# A minibinder for a fungal phosphopantetheinyl transferase domain

A lone tryptophan, set among phenylalanines and charged side chains, marks the binding site on this target, a 4'-phosphopantetheinyl transferase domain-containing protein from Eurotiomycetes. The binder is a 92-residue miniprotein that meets it mainly through helices 3 and 4. Every structure and outcome here is a computer model's view of the interface, and none is a laboratory measurement.

Target sequence: MRRIAFPCSLSVGTDVVYLPRIRRLISKREGRNLIPFAKRILHPLEIRDLSHRHPQWQAQHEKSCVDSESLIKWLGGRFAAKEAARKAMGATTLGWKDVRVEVKGSGEPQIICAIRDIENENIEREAKLSLSHDGDYVVATVLAAATPEISTSRALQDIKSS

Starting binder: MSEELEELLEFLETFGLEDKEVREALEILLKAAYYFKSGGGDPEEAVEKIMDKFDRKARSSNGGGSIDDLEVLDIQVEVSHKVEEVIEKYKQ

Predicted structure:
């Protein structure tokens, strides 16, 4: 009896976020922790998206924005998506801004991940993303194709064992 | 500047962030604050590079799983406030 490999080179990552943890973090210092938190985890293009959704999210003393269920769900979703992407891609050096969620004209979200190839050239890879939420939880699932780096690592391992 | 560095290091020790590379990143953050006070360079760009290096280091060791990413982010947000306090103190 022999094992038949999974028929394509795909990896999956998932992450679950308890939204009150996001709310608690951004609400500290009378809501002043929202701005540094968002700027820490969001790609500049995602900051643009946030600004369109919540035009006054950077206004000082805007307590209602920090308490917005829509804002908290959106931030939690982006955090969960980036965590799921890191797991799916298996790259230990991915930073928060290397991963972004892009919403297509159809409304469908996807992952765009910036990585450096063997020749140190920056490239972007797409990955599939599904977001869902219920109650206080948001779930992100990312499906990513296998990278050439996996093949390169195997080749290097064969050289060493010879 | 030594006193502010000591306060920041003590604050980070309460979160178990004692790695030598974390200390080096914080020294670079304080140098960025100094650049801002002196009017040289672009301190925001320097701070972003430092924080990106810190994130990459923390996430690569997260395979051990002792501190989750939200707790690290909570600490990083508090560190950013401390850096701003140093910048404001020395603007004058």
């Amino acid at each position: 009896m022999r094992r038949i490999a999974f028929p394509c080179s795909l990896s999956v990552g998932t992450d679950v976020v308890y939204l009150p943890r996001i709310r608690r973090l951004i609400s500290k210092r009378e809501g002043r922790n929202l701005i540094p938190f968002a700027k820490r985890i969001l790609h500049p293009l995602e900051i643009r998206d946030l600004s369109h959704r919540h035009p006054q999210w950077q206004a000082q003393h805007e307590k209602s924005c920090v308490d917005s269920e829509s804002l908290i769900k959106w931030l939690g979703g982006r955090f969960a998506a980036k965590e799921a992407a890191r797991k799916a891609m298996g790259a230990t050096t991915l930073g928060w801004k290397d991963v972004r969620v892009e919403v297509k004209g159809s409304g469908e979200p996807q992952i765009i991940c910036a990585i450096r190839d063997i020749e140190n050239e920056n490239i972007e890879r797409e990955a599939k993303l599904s977001l869902s939420h219920d109650g206080d939880y948001v779930v992100a699932t990312v499906l990513a194709a296998a990278t050439p780096e996996i093949s390169t690592s195997r080749a290097l391992q064969d050289i060493k064992s010879s | 500047m030594s006193e502010e560095l000591e306060e920041l290091l003590e604050f980070l020790e309460t979160f178990g962030l004692e790695d030598k590379e974390v200390r080096e990143a914080l020294e670079i953050l304080l140098k960025a604050a100094y650049y801002f006070k002196s009017g040289g360079g672009d301190p925001e760009e320097a701070v972003e590079k430092i924080m990106d290096k810190f994130d990459r280091k923390a996430r690569s060791s997260n395979g051990g799983g002792s501190i989750d990413d939200l707790e690290v982010l909570d600490i990083q947000v508090e560190v950013s406030h401390k850096v701003e306090e140093v910048i404001e103190k020395y603007k004058q």

Each mutant is made from the best design so far, called the current lead, and is compared with it.

## Helix 4 and the aromatic patch

The binder's Asp69 lies against the target's Phe79, Glu83 and Trp96 and forms a salt bridge with Arg86. Is predicted binding preserved on changing aspartate 69 to glutamate? Yes, essentially. The longer side chain stays on Phe79 and Glu83 but loses Trp96 and Arg86, which suggests that the salt bridge is dispensable. The starting design remains the lead.

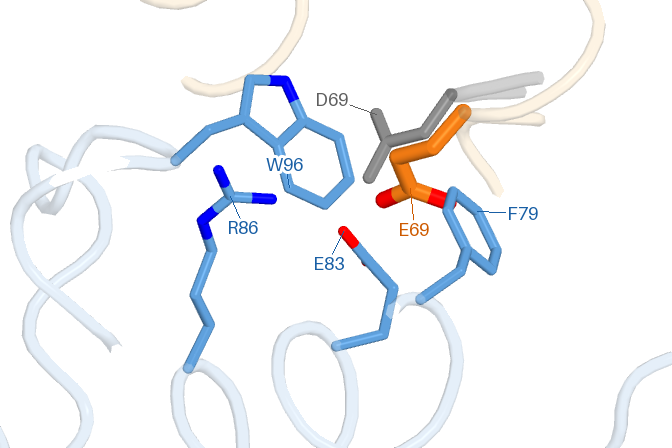
Aspartate 69 to glutamate beside the target's Phe79, Glu83, Arg86 and Trp96, with the old side chain gray, the new one orange and target residues blue. Dashes in these pictures mark polar contacts in a single prediction; the text goes by what most predictions agree on, which may be fewer bonds.

The binder's Val77 rests on the target's Asn33, Pro36 and Phe37. What is the predicted effect of valine 77 to leucine? Neutral. Leucine also reaches the target's Leu25, but the binder's Leu73 loses touch with Phe37 and its Glu78 loses a hydrogen bond to Asn33. These shifts may cancel, and valine stays.

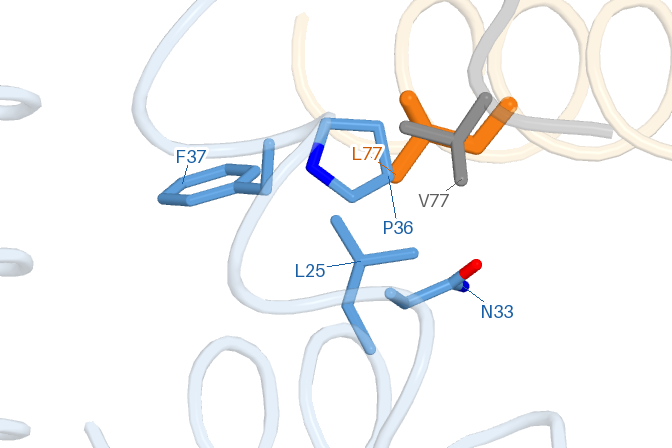
Valine 77 to leucine, with the target's Leu25, Asn33, Pro36 and Phe37.

The binder's Leu70 sits against the target's Arg21, Ile22 and Phe79. True or false: the leucine 70 to isoleucine mutant and the current lead are predicted to bind about equally? True. Isoleucine keeps the same partners, so this surface seems to accept either hydrophobic shape. The lead is unchanged.

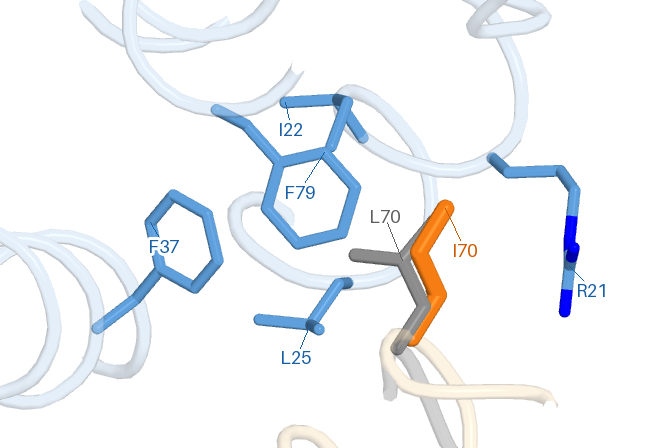
Leucine 70 to isoleucine, with the target's Arg21, Ile22, Leu25, Phe37 and Phe79.

The binder's Asp69, while paired with the target's Arg86, also sits near the like charge of Glu83. Is predicted binding lost with aspartate 69 to threonine? No, it is preserved. Threonine keeps the packing and hydrogen-bonds to Glu83, giving up both the repulsion and the salt bridge. The trade appears even, and aspartate stays.

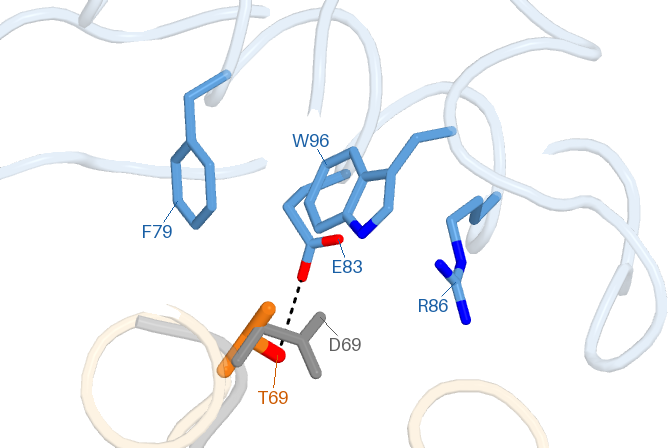
Aspartate 69 to threonine, with the target's Phe79, Glu83, Arg86 and Trp96.

The binder's His81 leans on the target's Arg29 and hydrogen-bonds to Asn33. Is histidine 81 to glutamine enhancing, neutral or detrimental for predicted affinity? Neutral. Glutamine keeps Arg29 and exchanges the hydrogen bond for contact with Pro36, so the ring is probably not essential. The change is not kept.

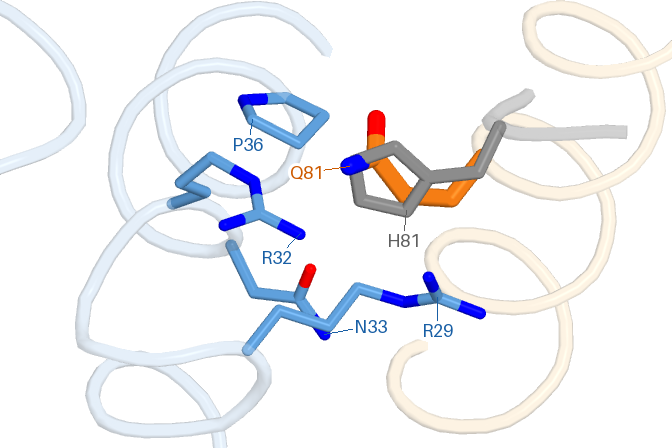
Histidine 81 to glutamine, with the target's Arg29, Arg32, Asn33 and Pro36.

## In and around the hydrophobic contact

The binder's Ile50, in helix 3, makes no lasting contact with the target. Does the isoleucine 50 to proline mutant gain or lose predicted affinity? It gains, and becomes the current lead.

Proline makes no lasting contact either. The binder's Asp52 gains a salt bridge to the target's Arg40, while its Arg56 lets go of Thr93 and Asp98, and its Arg59 loses the bridge to Glu83. Proline lacks a backbone NH and tends to bend helices, so it may reposition helix 3, but the contacts do not explain the gain.

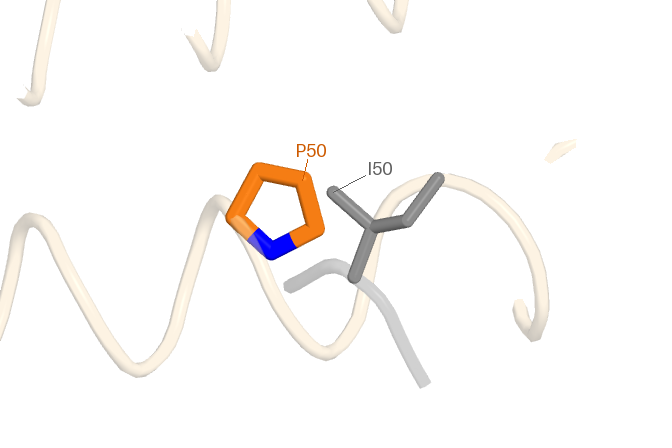
Isoleucine 50 to proline, with no target residue near enough to draw.

The binder's Glu71 only grazes the target's Arg21. Is predicted binding preserved with glutamate 71 to histidine? Yes, essentially. Histidine is just as distant from Arg21, so the negative charge seems to contribute little. The Pro50 design remains the lead.

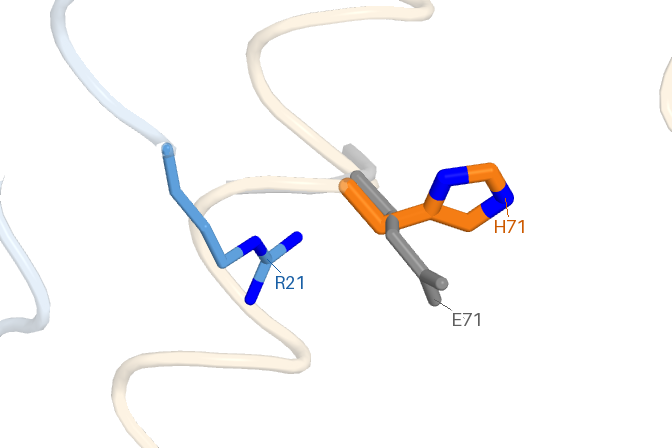
Glutamate 71 to histidine, with the target's Arg21.

The binder's Leu73 nestles among the target's Phe37, Ile41, Phe79 and Trp96. What is the predicted effect of leucine 73 to histidine? Negative, and strongly so. The mutant cannot be placed reliably on the target, so its contacts are unknown. A polar ring probably fits poorly in a hydrophobic pocket that offers its nitrogens few partners. Leucine stays.

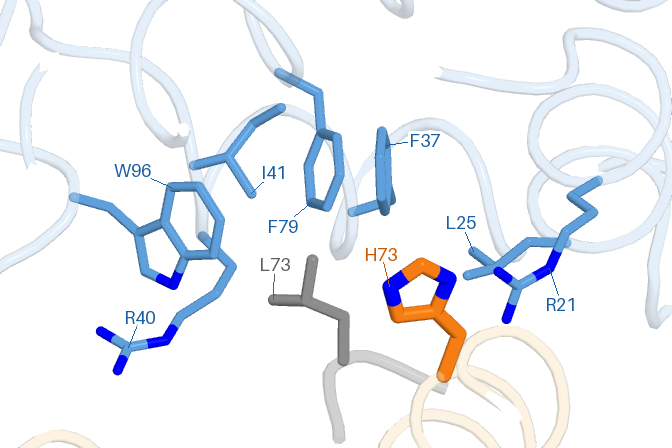
Leucine 73 to histidine, overlaid on the current lead's pose, with the target's Phe37, Ile41, Phe79 and Trp96 among the residues drawn.

Next door, the binder's Leu70 touches the target's Arg21, Ile22 and Phe79. True or false: the leucine 70 to glutamate mutant and the current lead are predicted to bind about equally? False; the mutant is predicted to bind worse and is dropped.

Glutamate forms a salt bridge with Arg21 and touches Leu25 and Phe79, but leaves Ile22, and the binder's Leu73 slips off Trp96. Since isoleucine is tolerated here, the likely cost is putting a charge on a largely nonpolar surface.

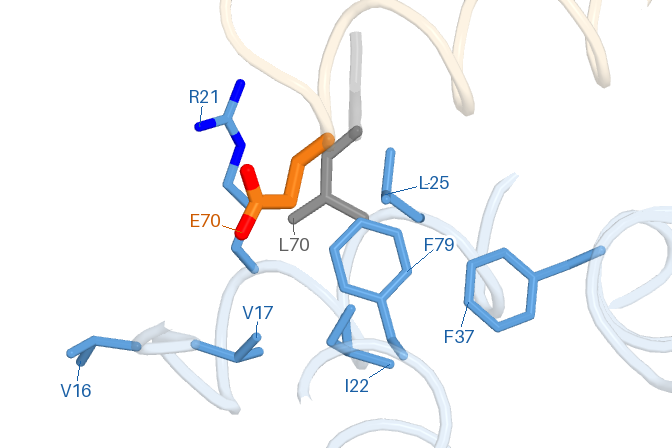
Leucine 70 to glutamate, with the target's Arg21, Ile22, Leu25, Phe37 and Phe79 among the residues drawn.

The binder's Glu71 lies at the fringe, just within reach of the target's Arg21. Is predicted binding lost with glutamate 71 to leucine? No, it is preserved. Leucine also merely brushes Arg21, apparently finding little surface to bury. The binder's Arg56 and Arg59 regain their salt bridges and Asp52 loses its own, with no net benefit. The lead stands.

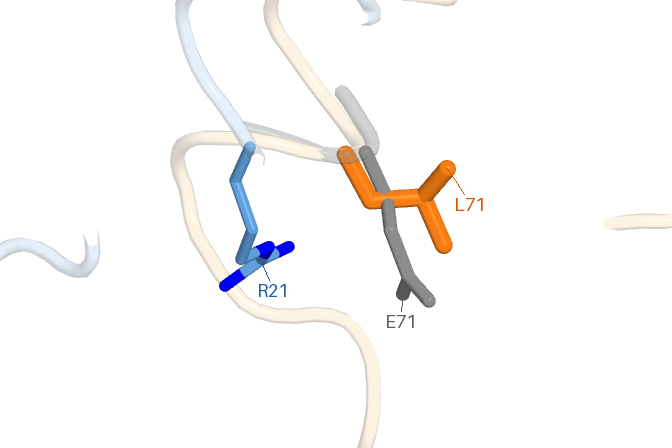
Glutamate 71 to leucine, with the target's Arg21.

## The charged side of the site

In the current lead, the binder's Arg59 sits near the like charge of the target's Arg86. Is arginine 59 to lysine enhancing, neutral or detrimental for predicted affinity? Detrimental. Lysine has the same unfavorable neighbor, so the contacts do not account for the decline. Arginine's flat, hydrogen-bonding tip may suit this spot better, and it is retained.

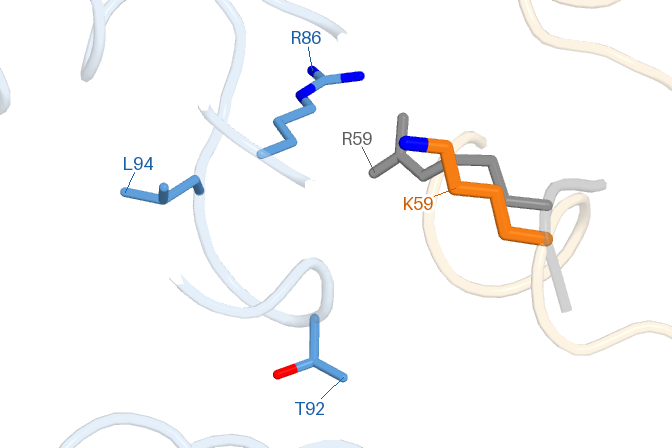
Arginine 59 to lysine, with the target's Arg86, Thr92 and Leu94.

The binder's Gln76 hydrogen-bonds to the target's Arg40. Does the glutamine 76 to glutamate mutant gain or lose predicted affinity? It gains by a large margin and becomes the current lead, carrying Pro50 with it.

Glutamate itself hardly touches Arg40. The new contacts are on helix 3, where the binder's Arg56 engages the target's Thr93 backbone and Asp98, and its Arg59 pairs with Glu83. An added negative charge may complement this arginine-rich surface from a distance. The restored salt bridges are unlikely to be the whole reason, since they also appear in the Leu71 mutant.

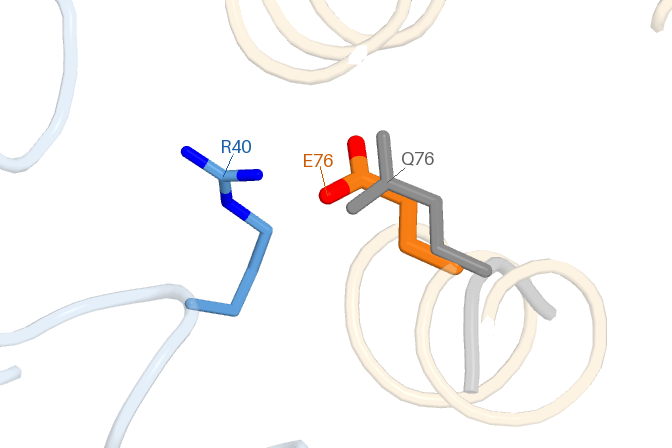
Glutamine 76 to glutamate, with the target's Arg40.

The binder's Arg59 now pairs with the target's Glu83, lies against Arg86 and Trp96, and hydrogen-bonds to the Leu94 backbone. Is predicted binding preserved with arginine 59 to lysine in this setting? No, it is greatly reduced, and arginine stays.

Lysine keeps only the repulsive approach to Arg86, and the binder's Arg56 loses its partners too. Arginine can stack and donate hydrogen bonds in several directions at once, which probably explains why charge alone is not enough in either background.

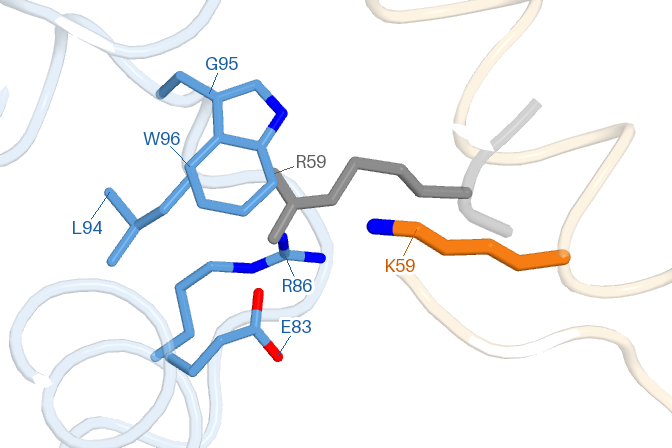
Arginine 59 to lysine, with the target's Glu83, Arg86, Leu94, Gly95 and Trp96.

The binder's Asp52 forms a salt bridge with the target's Arg40. What is the predicted effect of aspartate 52 to asparagine? Negative. Asparagine still hydrogen-bonds to Arg40, and the binder's Glu76 takes over the salt bridge, but its Arg56 and Arg59 lose their bonds to the target's Thr93–Leu94 backbone. The charge may help hold helix 3 in place, and aspartate is kept.

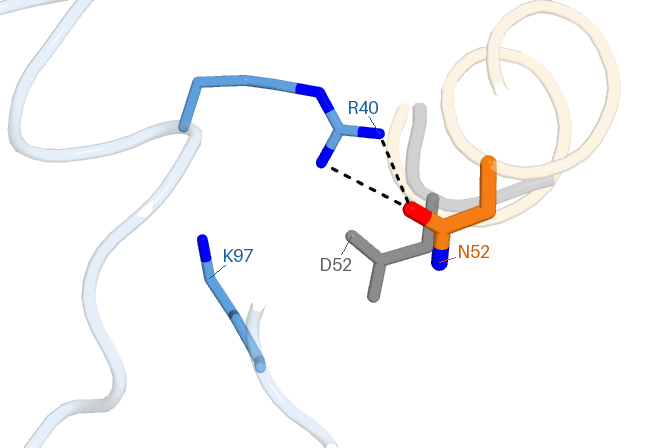
Aspartate 52 to asparagine, with the target's Arg40 and Lys97.

The binder's Glu48 skims the target's Arg40 and Lys97. True or false: the glutamate 48 to aspartate mutant and the current lead are predicted to bind about equally? False; the mutant is predicted to bind far worse and is dropped.

Aspartate forms a salt bridge with Lys97, yet the binder's Arg56 loses Thr93 and Asp98, and its Arg59 loses Leu94. The shorter side chain may draw helix 3 into a poorer position, though the size of the loss is hard to explain from contacts.

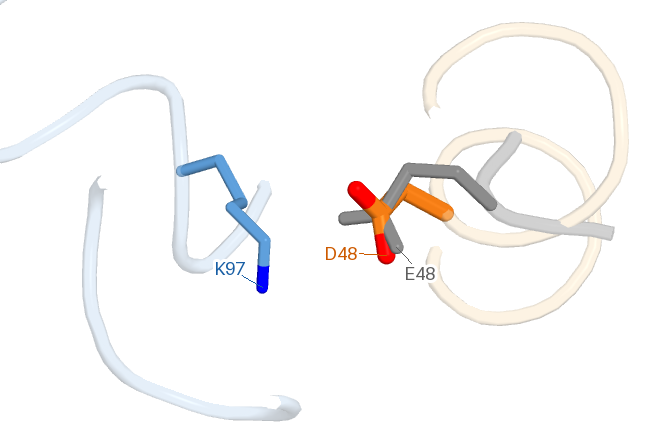
Glutamate 48 to aspartate, with the old binder overlaid on the new pose and the target's Lys97 drawn.

## The margins of the site

The binder's Glu71 still makes only glancing contact with the target's Arg21. Is predicted binding lost with glutamate 71 to aspartate? No, it is preserved. Aspartate gains a salt bridge to Arg21, while the binder's Arg56 loses Asp98 and its Arg59 loses Leu94. As with histidine and leucine, the choice at this fringe position seems to matter little. Glutamate stays.

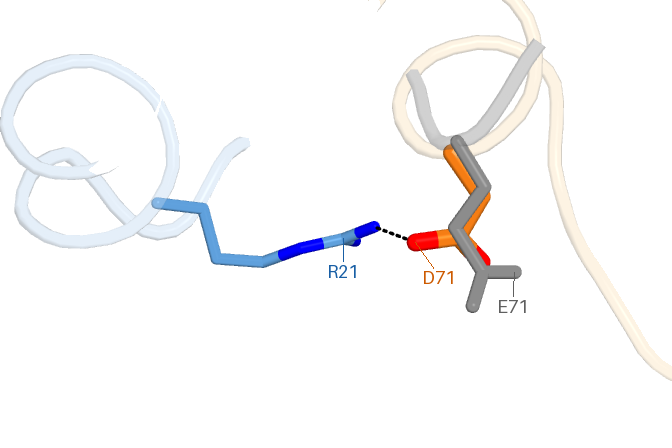
Glutamate 71 to aspartate, with the target's Arg21.

The binder's Ser80 scarcely reaches the target's Pro36. Is serine 80 to asparagine enhancing, neutral or detrimental for predicted affinity? Neutral. Asparagine comes no closer to real contact, probably because the position is too peripheral. The lead is unchanged.

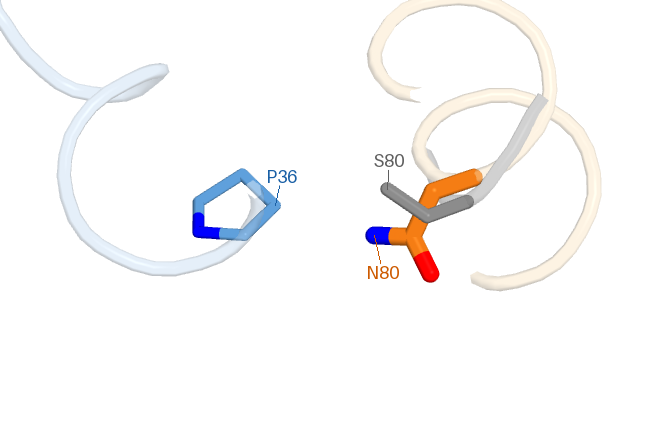
Serine 80 to asparagine, with the target's Pro36.

The binder's Arg56 hydrogen-bonds to the target's Thr93 backbone and pairs with Asp98. Does the arginine 56 to serine mutant gain or lose predicted affinity? It loses heavily, so arginine stays. Serine makes no lasting contact, and the binder's Arg59 also releases Leu94. A short, uncharged side chain presumably cannot span the gap to the target's loop.

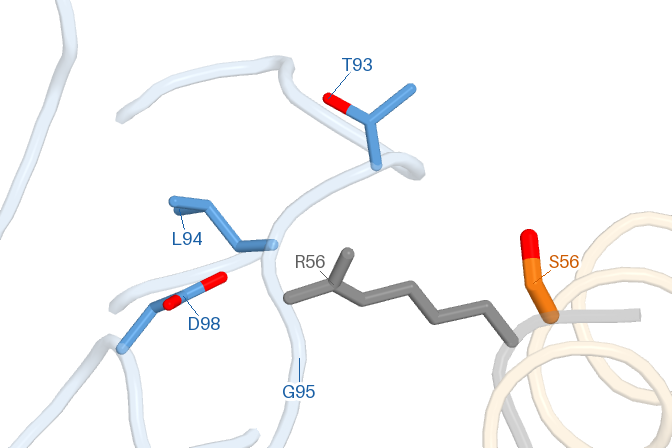
Arginine 56 to serine, with the target's Thr93, Leu94, Gly95 and Asp98.

## The whole interface

The best design carries two changes, isoleucine 50 to proline and glutamine 76 to glutamate. It is predicted to bind far better than the starting binder, and its interface is modelled with confidence.

Final binder: MSEELEELLEFLETFGLEDKEVREALEILLKAAYYFKSGGGDPEEAVEKPMDKFDRKARSSNGGGSIDDLEVLDIEVEVSHKVEEVIEKYKQ

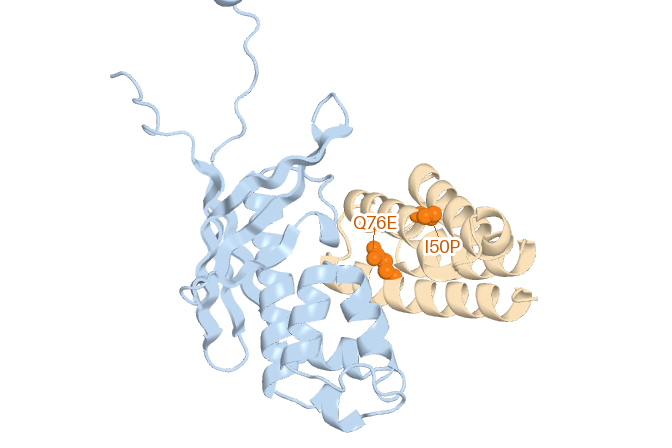
The final complex, with the target pale blue, the binder pale orange and the side chains that differ from the start as orange spheres.

The predictions favor a hydrophobic center on the binder's helix 4. Leu73 fills the pocket formed by the target's Phe37, Ile41, Phe79 and Trp96. Beside it, position 70 takes leucine or isoleucine, and position 77 valine or leucine.

On the binder's helix 3, they favor arginine at 56 and 59, reaching the target's Asp98, Glu83 and the Thr93–Leu94 backbone. They also favor negative charge near the target's Arg40, from the binder's Asp52 and Glu76, along with glutamate at 48. Proline at 50 helps in the models, for reasons that remain unclear. Binder positions 69, 71, 80 and 81 tolerate the alternatives tried.

The predictions argue against histidine at 73, glutamate at 70, lysine at 59, serine at 56 and asparagine at 52. They also caution against valuing a salt bridge in isolation: those gained at 48, 70 and 71 bring no improvement.